# Designing a nanobody against YtxJ

The target is the bacillithiol system protein YtxJ from Bacillaceae.

Target sequence: MIELKELQSNEELEQVWENSQQNPVLLFKHSTTCPISAGAFKQYQSFLEASDENLDGYIVKVIESKDISNQIAAETNVKHESPQIFLIKDKEVLWHTSHSKITAESISRELKNA

Starting nanobody, numbered sequentially along the chain: QVQLQESGGGLVQPGGSLRLSCAASGDTSNIHAMGWYRQAPGHQRELVAVKPKIARPEYTESVKGRFTISRDNARKMVYLQMNSLKPEDTAVYYCNARAYYNVGGELETESYWGQGTQVTVSS

Predicted structure:
């Protein structure tokens, strides 16, 4: 079981980038008012609950933390989407996807390929 | 508020190599990407290579496999290793930095440019 952590500041995002040099990082952009985002978030949670892997799991609420969400798009050079998930290792995006493509299976598959 | 200073340009024969350097100074903490553009006489400035903070480098097609962008001391130096140079690579090369400003939940971005360094590939 991997504990899910919510980002509350840009300083915490910088720490996420640094931590990606120690363990792979999953970073999820969530829209709390969107049913598609709620469905994708359940898939992400199911993955985290079932995983015994050594990785870090994060969430950003895109409406409440728009500044963090915008900083992610700028620093990864990946267009903002919501819901959206990133797999990051060694300060590089290895994989990202959005909307209904976010599943426990796709996360597990891409993590094995990392 | 970011200053960029290029160096390393010059005259080289076809097939030769050059390494361009760019030093960033000033308020560098908000830089989210650094890169190189070039402009040949009579042409528009074009992207050569960009290295985003949290992404793999991207290159224009004509330089893939020949040019490599890298960063040293993380956020303050960027380099462009140019191998197998061709006459069509002749241009002024400009260092570019893209920085963001986060004001009250709004993210604004600005580009900063160096003065340029001439690269001439000729026999």
């Amino acid at each position: 079981m991997i504990e899910l952590k919510e980002l509350q500041s840009n300083e915490e995002l910088e720490q996420v980038w640094e931590n990606s040099q120690q363990n792979p990082v999953l970073l999820f952009k969530h829209s709390t008012t969107c049913p598609i985002s709620a469905g994708a978030f359940k898939q992400y949670q199911s993955f985290l609950e079932a995983s015994d892997e050594n990785l870090d799991g994060y969430i950003v609420k895109v409406i409440e933390s728009k500044d963090i969400s915008n900083q992610i798009a700028a620093e990864t050079n990946v267009k903002h989407e919501s819901p959206q998930i990133f797999l990051i290792k060694d300060k590089e995006v290895l994989w990202h996807t959005s909307h209904s493509k976010i599943t426990a299976e796709s996360i597990s598959r891409e993590l094995k390929n990392a | 508020q970011v200053q960029l200073q290029e160096s390393g340009g010059g005259l080289v024969q076809p097939g030769g190599s050059l390494r361009l350097s760019c030093a960033a100074s000033g308020d560098t903490s908000n830089i989210h990407a650094m890169g190189w553009y070039r402009q040949a006489p009579g042409h528009q400035r074009e992207l050569v290579a960009v290295k985003p903070k949290i992404a793999r480098p991207e290159y224009t097609e004509s330089v893939k496999g020949r040019f490599t962008i890298s960063r040293d001391n993380a956020r303050k130096m960027v380099y462009l290793q140019m191998n197998s140079l061709k006459p069509e690579d002749t241009a002024v090369y400009y260092c570019n930095a893209r920085a963001y400003y986060n004001v009250g939940g709004e993210l604004e971005t600005e580009s900063y440019w160096g003065q340029g360094t001439q690269v001439t590939v000729s026999s």

All structures and binding changes here are computed by a model, and none are measured.

## CDR3 and the edge of CDR2

What does glycine in place of the binder's Val103, a CDR3 residue with no stable target contact, do to the starting design? Predicted binding is reduced, and the model cannot place the variant reliably. Glycine may make the loop too flexible in this setting. The starting design remains the baseline, the best design so far.

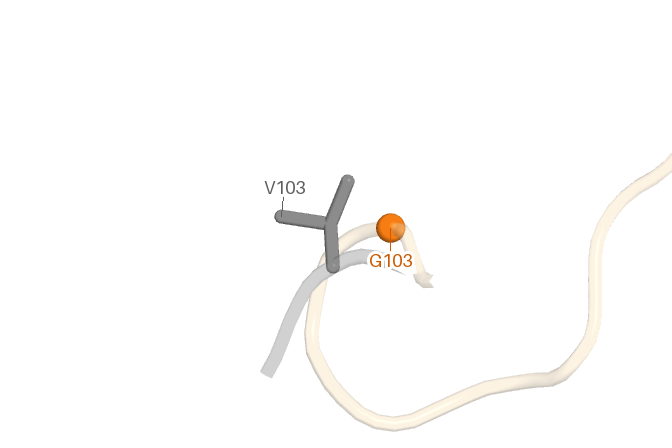
Glycine in place of Val103, overlaid on the earlier pose with no target residue near enough to draw; close-ups show old side chains in gray, new ones in orange and target residues in blue. In every panel, a dashed line is a polar contact in that particular model; the text follows the consensus of the predictions, so the two can differ.

The binder's Glu106 only grazes the target's Lys66, so does aspartate in its place matter? Predicted binding is essentially unchanged, and the baseline stands. Aspartate brushes target Lys66 and Asn70, keeping the same charge in a marginal contact.

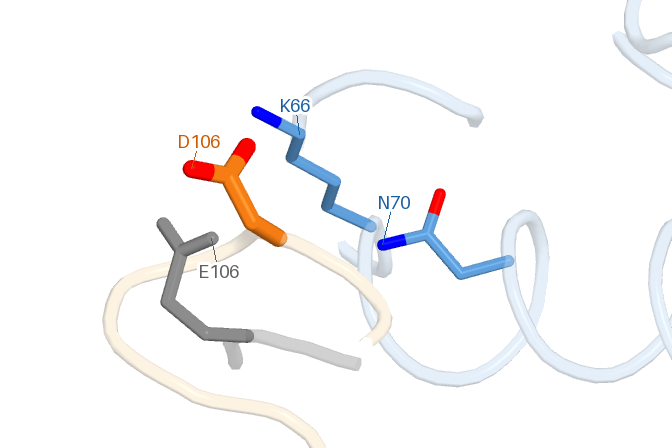
Aspartate in place of Glu106, with target Lys66 and Asn70.

What about aspartate in place of Glu58, a CDR2 residue in faint contact with target Asn77? The variant scores level with the baseline and is set aside. The shorter side chain has no lasting contact, suggesting that the original one contributes little.

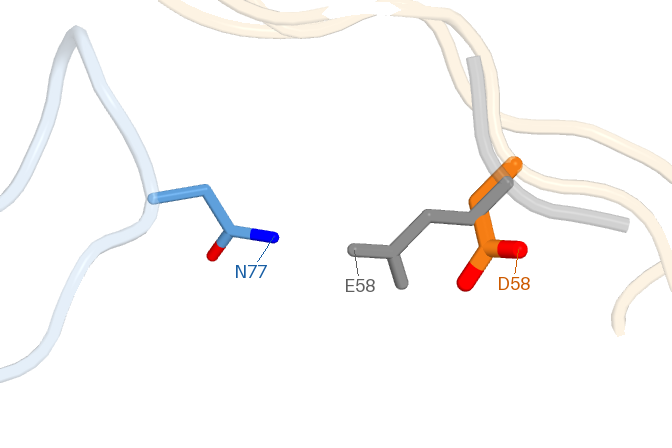
Aspartate in place of Glu58, with target Asn77.

Can lysine in place of Ala99, which makes no consistent target contact from CDR3, change anything? It scores far above the baseline and is carried forward. Lysine makes no consistent contact either, so the contacts do not explain the gain. An effect on loop shape or overall charge is possible.

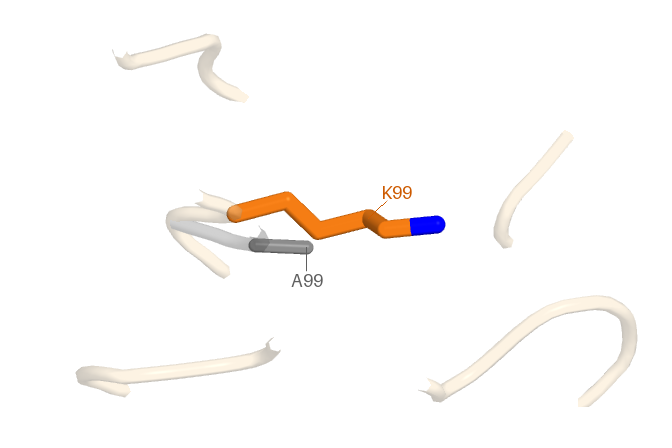
Lysine in place of Ala99, with no target residue near enough to draw.

The binder's Asn102 rests against target Asp67 and hydrogen-bonds to Asn70, so what happens with phenylalanine in its place? Predicted binding is greatly reduced, and the edit is dropped. The ring lies against Asn70, but the hydrogen bond and Asp67 contact disappear, and binder Leu107 loses its contact with Asn70. A bulky, nonpolar group probably fits poorly on this polar stretch of helix.

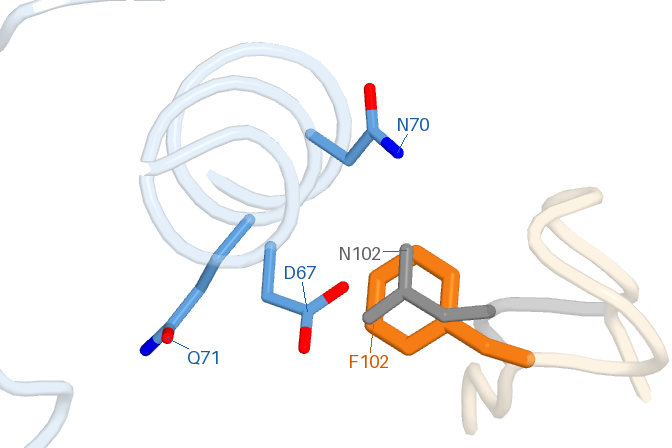
Phenylalanine in place of Asn102, with target Asp67, Asn70 and Gln71.

## Around the target's Ala74 and Asn77

Does glutamine in place of Glu58, which still just reaches target Asn77, make a difference? Predicted binding holds steady, so the baseline stays. Glutamine makes the same faint contact, implying that charge matters little here.

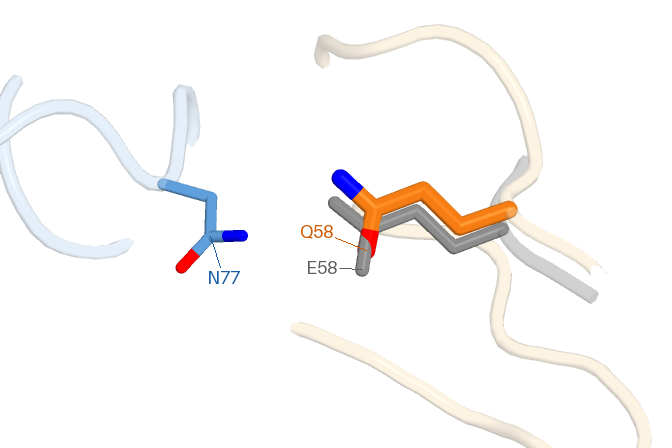
Glutamine in place of Glu58, with target Asn77.

How does the design fare with phenylalanine in place of Pro52, a CDR2 residue lying against target Asn77? Predicted binding is improved, and this becomes the baseline. The partner is still Asn77, but a flat aromatic ring may cover that loop residue more fully than proline does.

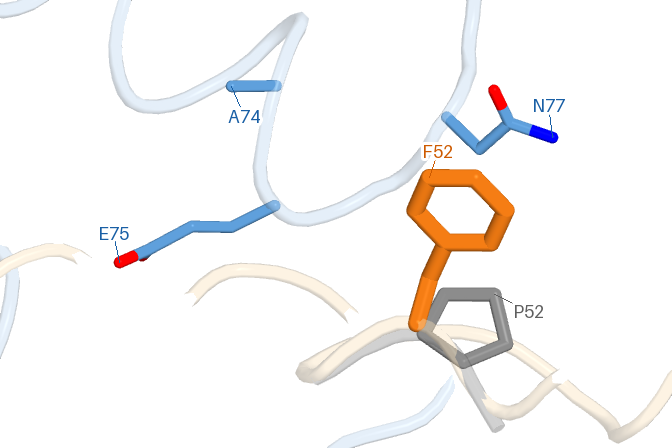
Phenylalanine in place of Pro52, with target Ala74, Glu75 and Asn77.

In CDR1, His32 sits against target Ala74 and Glu75 and hydrogen-bonds to the Ala74 backbone, so what follows from phenylalanine in its place? The variant scores about the same and is not kept. Phenylalanine retains both packing contacts without the hydrogen bond, while binder Tyr100 gains a hydrogen bond to target Gln71. These changes may offset each other.

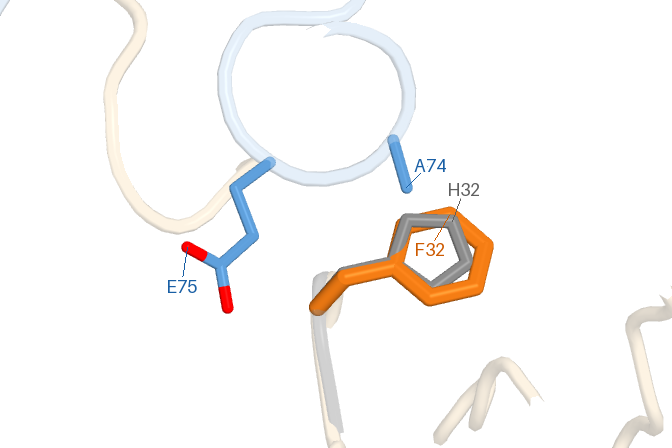
Phenylalanine in place of His32, with target Ala74 and Glu75.

What if one round combines phenylalanine in place of His32, glutamine in place of Glu58, lysine in place of Arg98 and glycine in place of Val103? In the baseline, His32 has the contacts just described, Glu58 now hydrogen-bonds to target Asn77, and the two CDR3 residues have no stable partners.

The combination is predicted to strengthen binding, and all four edits enter the baseline. Phe32 lies against Ala74 and Glu75, Gln58 skims Asn77, and Lys98 has no lasting contact. The backbones of binder Gly103 and Gly104 now hydrogen-bond to target Asp67. Binder Tyr100 gains its bond to Gln71, while Asn102 loses its bond to Asn70.

Glycine may let the loop settle against the helix, yet alone it reduced predicted binding in the starting design. Its effect seems to depend on context, and no single edit can take the credit.

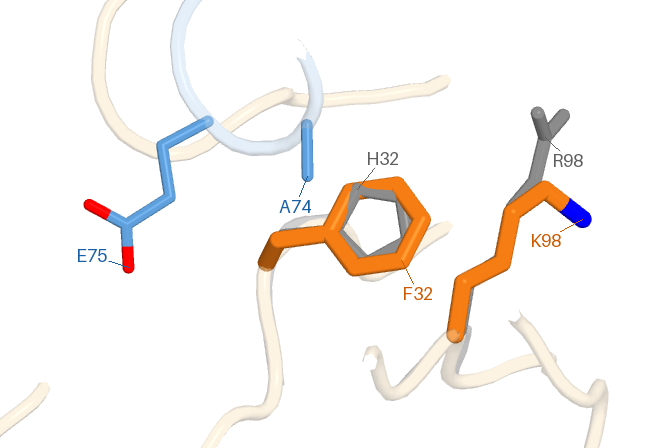
Phenylalanine in place of His32 and lysine in place of Arg98, with target Ala74 and Glu75.

## CDR2 and its target surface

What comes of leucine in place of Phe52, which leans on target Asn77? The variant scores far below the baseline and is discarded. Leucine still meets Asn77, but binder Gly103 and Gly104 lose their bonds to Asp67, although Asn102 gains one to its backbone. The ring may support a pose that keeps distant CDR3 seated.

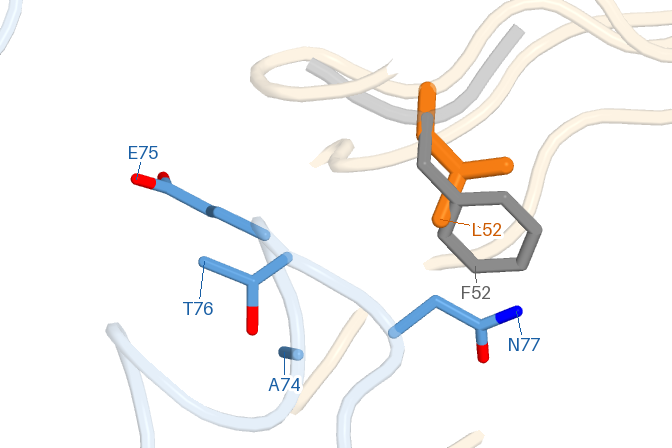
Leucine in place of Phe52, with target Ala74, Glu75, Thr76 and Asn77.

The binder's Ile54 nestles among target Trp17, Glu75, Thr76, Lys91 and Glu92, with a backbone-to-backbone hydrogen bond to Glu75. What is the effect of phenylalanine in its place? The edit is predicted to weaken binding and is not adopted. The backbone bond survives, but contacts with Thr76 and Glu92 go, as does the salt bridge from binder Lys53 to target Glu14. The ring probably fits this site less snugly than the compact, branched isoleucine.

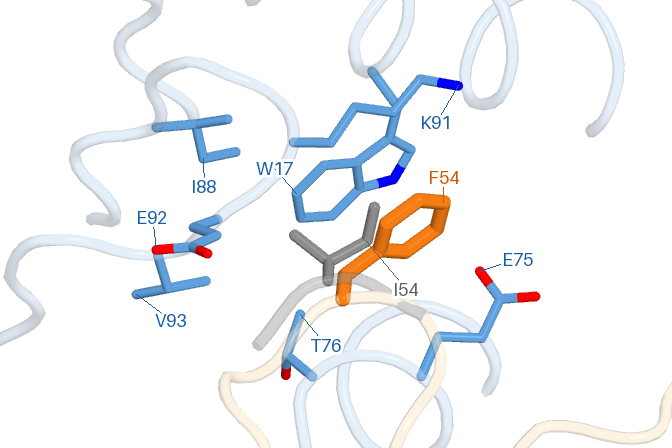
Phenylalanine in place of Ile54, with target residues including Trp17, Glu75, Thr76, Lys91 and Glu92.

What results from tyrosine in place of Phe52, leucine in place of Lys53, glutamate in place of Gln58 and valine in place of Gly103? Beforehand, Phe52 rests on target Asn77, Lys53 forms salt bridges with Glu14 and Glu75, Gln58 grazes Asn77, and the Gly103 backbone bonds to Asp67.

Predicted binding is reduced, so the baseline stands. Tyr52 keeps the Asn77 contact, and binder Glu58 and Asn102 regain hydrogen bonds to Asn77 and Asn70, respectively. However, Leu53 touches Glu75 without either salt bridge, and both glycine bonds to Asp67 vanish. Those losses plausibly outweigh the gains, though the edits cannot be judged separately.

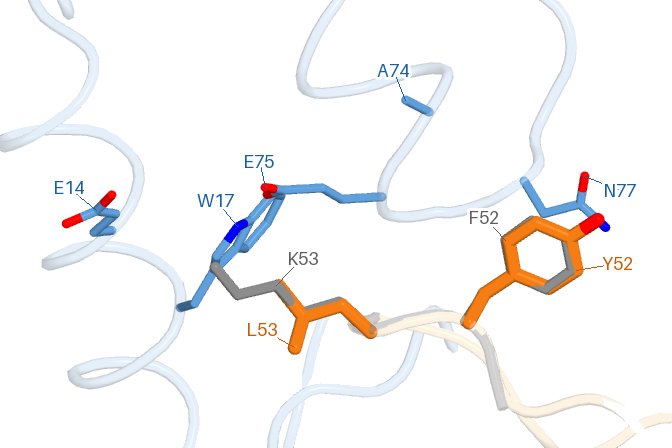
Leucine in place of Lys53 and tyrosine in place of Phe52, with target Glu14, Trp17, Ala74, Glu75 and Asn77.

## Along the target helix from Lys66 to Glu75

How does methionine in place of Phe32, which covers target Ala74 and Glu75, compare? Predicted binding is about the same, and phenylalanine stays. Methionine touches only Ala74. Binder Tyr100 switches its hydrogen bond from Gln71 to Glu75, and Asn102 gains one to the Asp67 backbone, while Gly103 loses its bond to Asp67 and Glu106 loses a salt bridge to Lys66. The interface appears able to absorb this reshuffling.

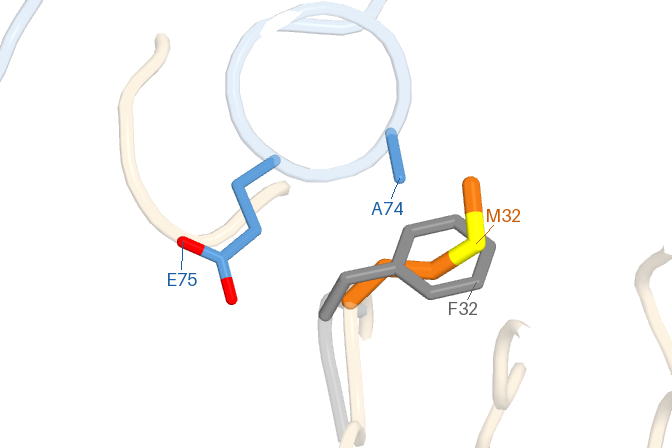
Methionine in place of Phe32, with target Ala74 and Glu75.

The binder's Tyr100 hydrogen-bonds to target Gln71 and lies across Gln71, Ala74 and Glu75, so what does arginine in its place do? It scores far below the baseline, which is retained. Arginine bonds to Gln71, contacts Asn70, Gln71 and Ala74, and forms a salt bridge with Asp67. But the Glu75 contact goes, and binder Asn102, Gly103 and Gly104 all lose Asp67. Arginine may displace the loop by competing for that aspartate.

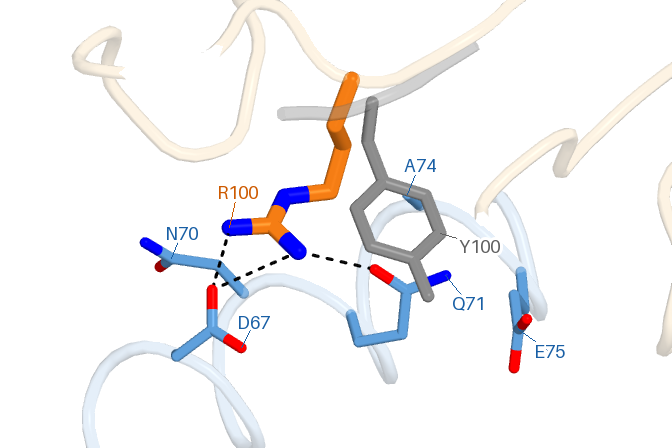
Arginine in place of Tyr100, with target Asp67, Asn70, Gln71, Ala74 and Glu75.

## Across CDR2 and CDR3

What happens with arginine in place of Phe52, the ring against target Asn77? This edit is predicted to weaken binding sharply and is dropped. Arginine keeps that contact, but binder Tyr100 loses its bond to Gln71, and Gly103 and Gly104 lose theirs to Asp67. As with leucine, merely reaching Asn77 seems insufficient without the ring's shape.

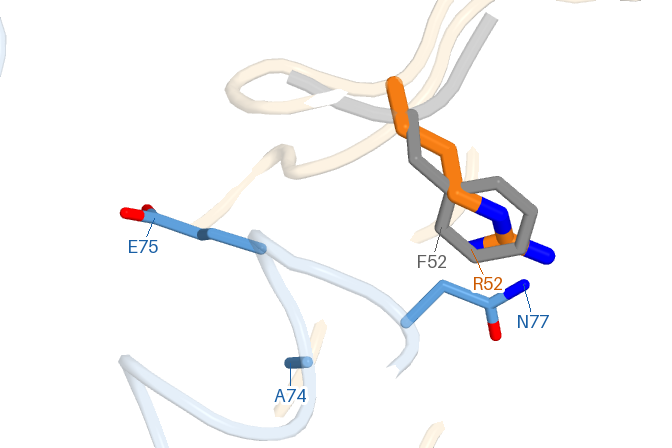
Arginine in place of Phe52, with target Ala74, Glu75 and Asn77.

How does a round with threonine in place of Ile54, histidine in place of Arg56, histidine in place of Tyr100 and aspartate in place of Glu106 turn out? In the baseline, Ile54 fills the site by target Trp17, Arg56 lies against Glu92, Tyr100 spans Gln71, Ala74 and Glu75, and Glu106 forms a salt bridge with Lys66.

Predicted binding is greatly reduced, and none of the edits is kept. The model finds no dependable pose, so new contacts cannot be read. Shrinking four contacting side chains at once may remove too much support, but the blame cannot be assigned to one.

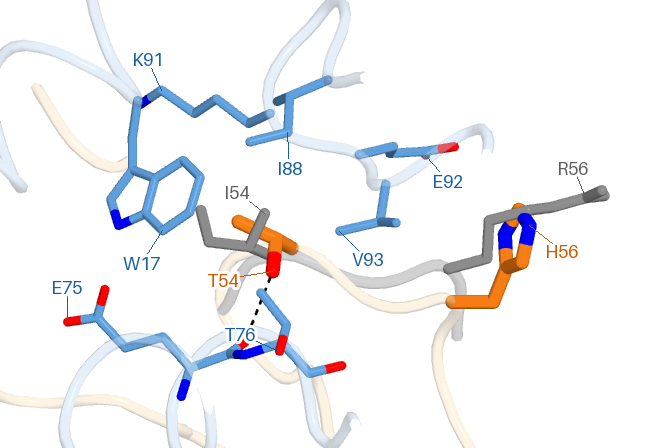
Threonine in place of Ile54 and histidine in place of Arg56, with target residues including Trp17, Glu75, Thr76, Lys91 and Glu92.

## What the target favors

The best design comes from the ninth round and differs from the start by Phe32, Phe52, Gln58, Lys98, Lys99 and Gly103. It scores far above the starting nanobody, and its interface is predicted with confidence.

Final sequence: QVQLQESGGGLVQPGGSLRLSCAASGDTSNIFAMGWYRQAPGHQRELVAVKFKIARPQYTESVKGRFTISRDNARKMVYLQMNSLKPEDTAVYYCNAKKYYNGGGELETESYWGQGTQVTVSS

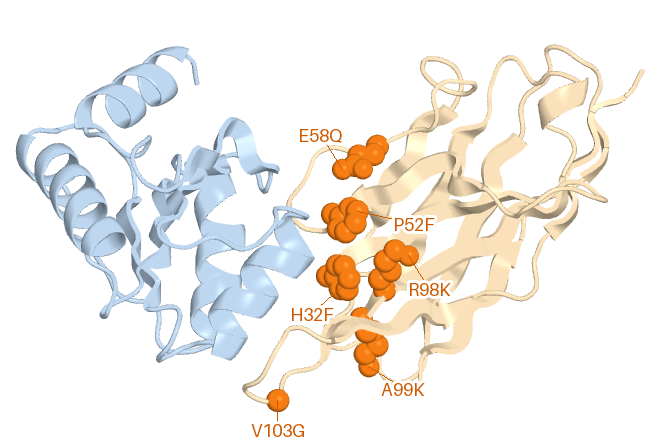
The final complex, with the target in pale blue, the binder in pale orange and side chains that differ from the start as orange spheres.

In CDR2, the predictions favor phenylalanine at 52 against target Asn77 and a compact hydrophobic isoleucine at 54 beside Trp17. Binder Lys53 pairs with Glu14 and Glu75, and Arg56 rests on Glu92, though neither is tested alone.

In CDR3, they favor lysine at 99 despite its lack of steady contact, tyrosine at 100 across the target helix, and a small polar asparagine at 102. In the final setting, the backbones of binder Gly103, Gly104 and Gly105 bond to target Asp67 and Asn70, Glu106 pairs with Lys66, and Leu107 rests on Asn70 and Ala74.

Binder positions 32 and 58 tolerate the alternatives tried. The predictions argue against leucine or arginine at 52, phenylalanine at 54 or 102, arginine at 100, and shrinking several contacting side chains together.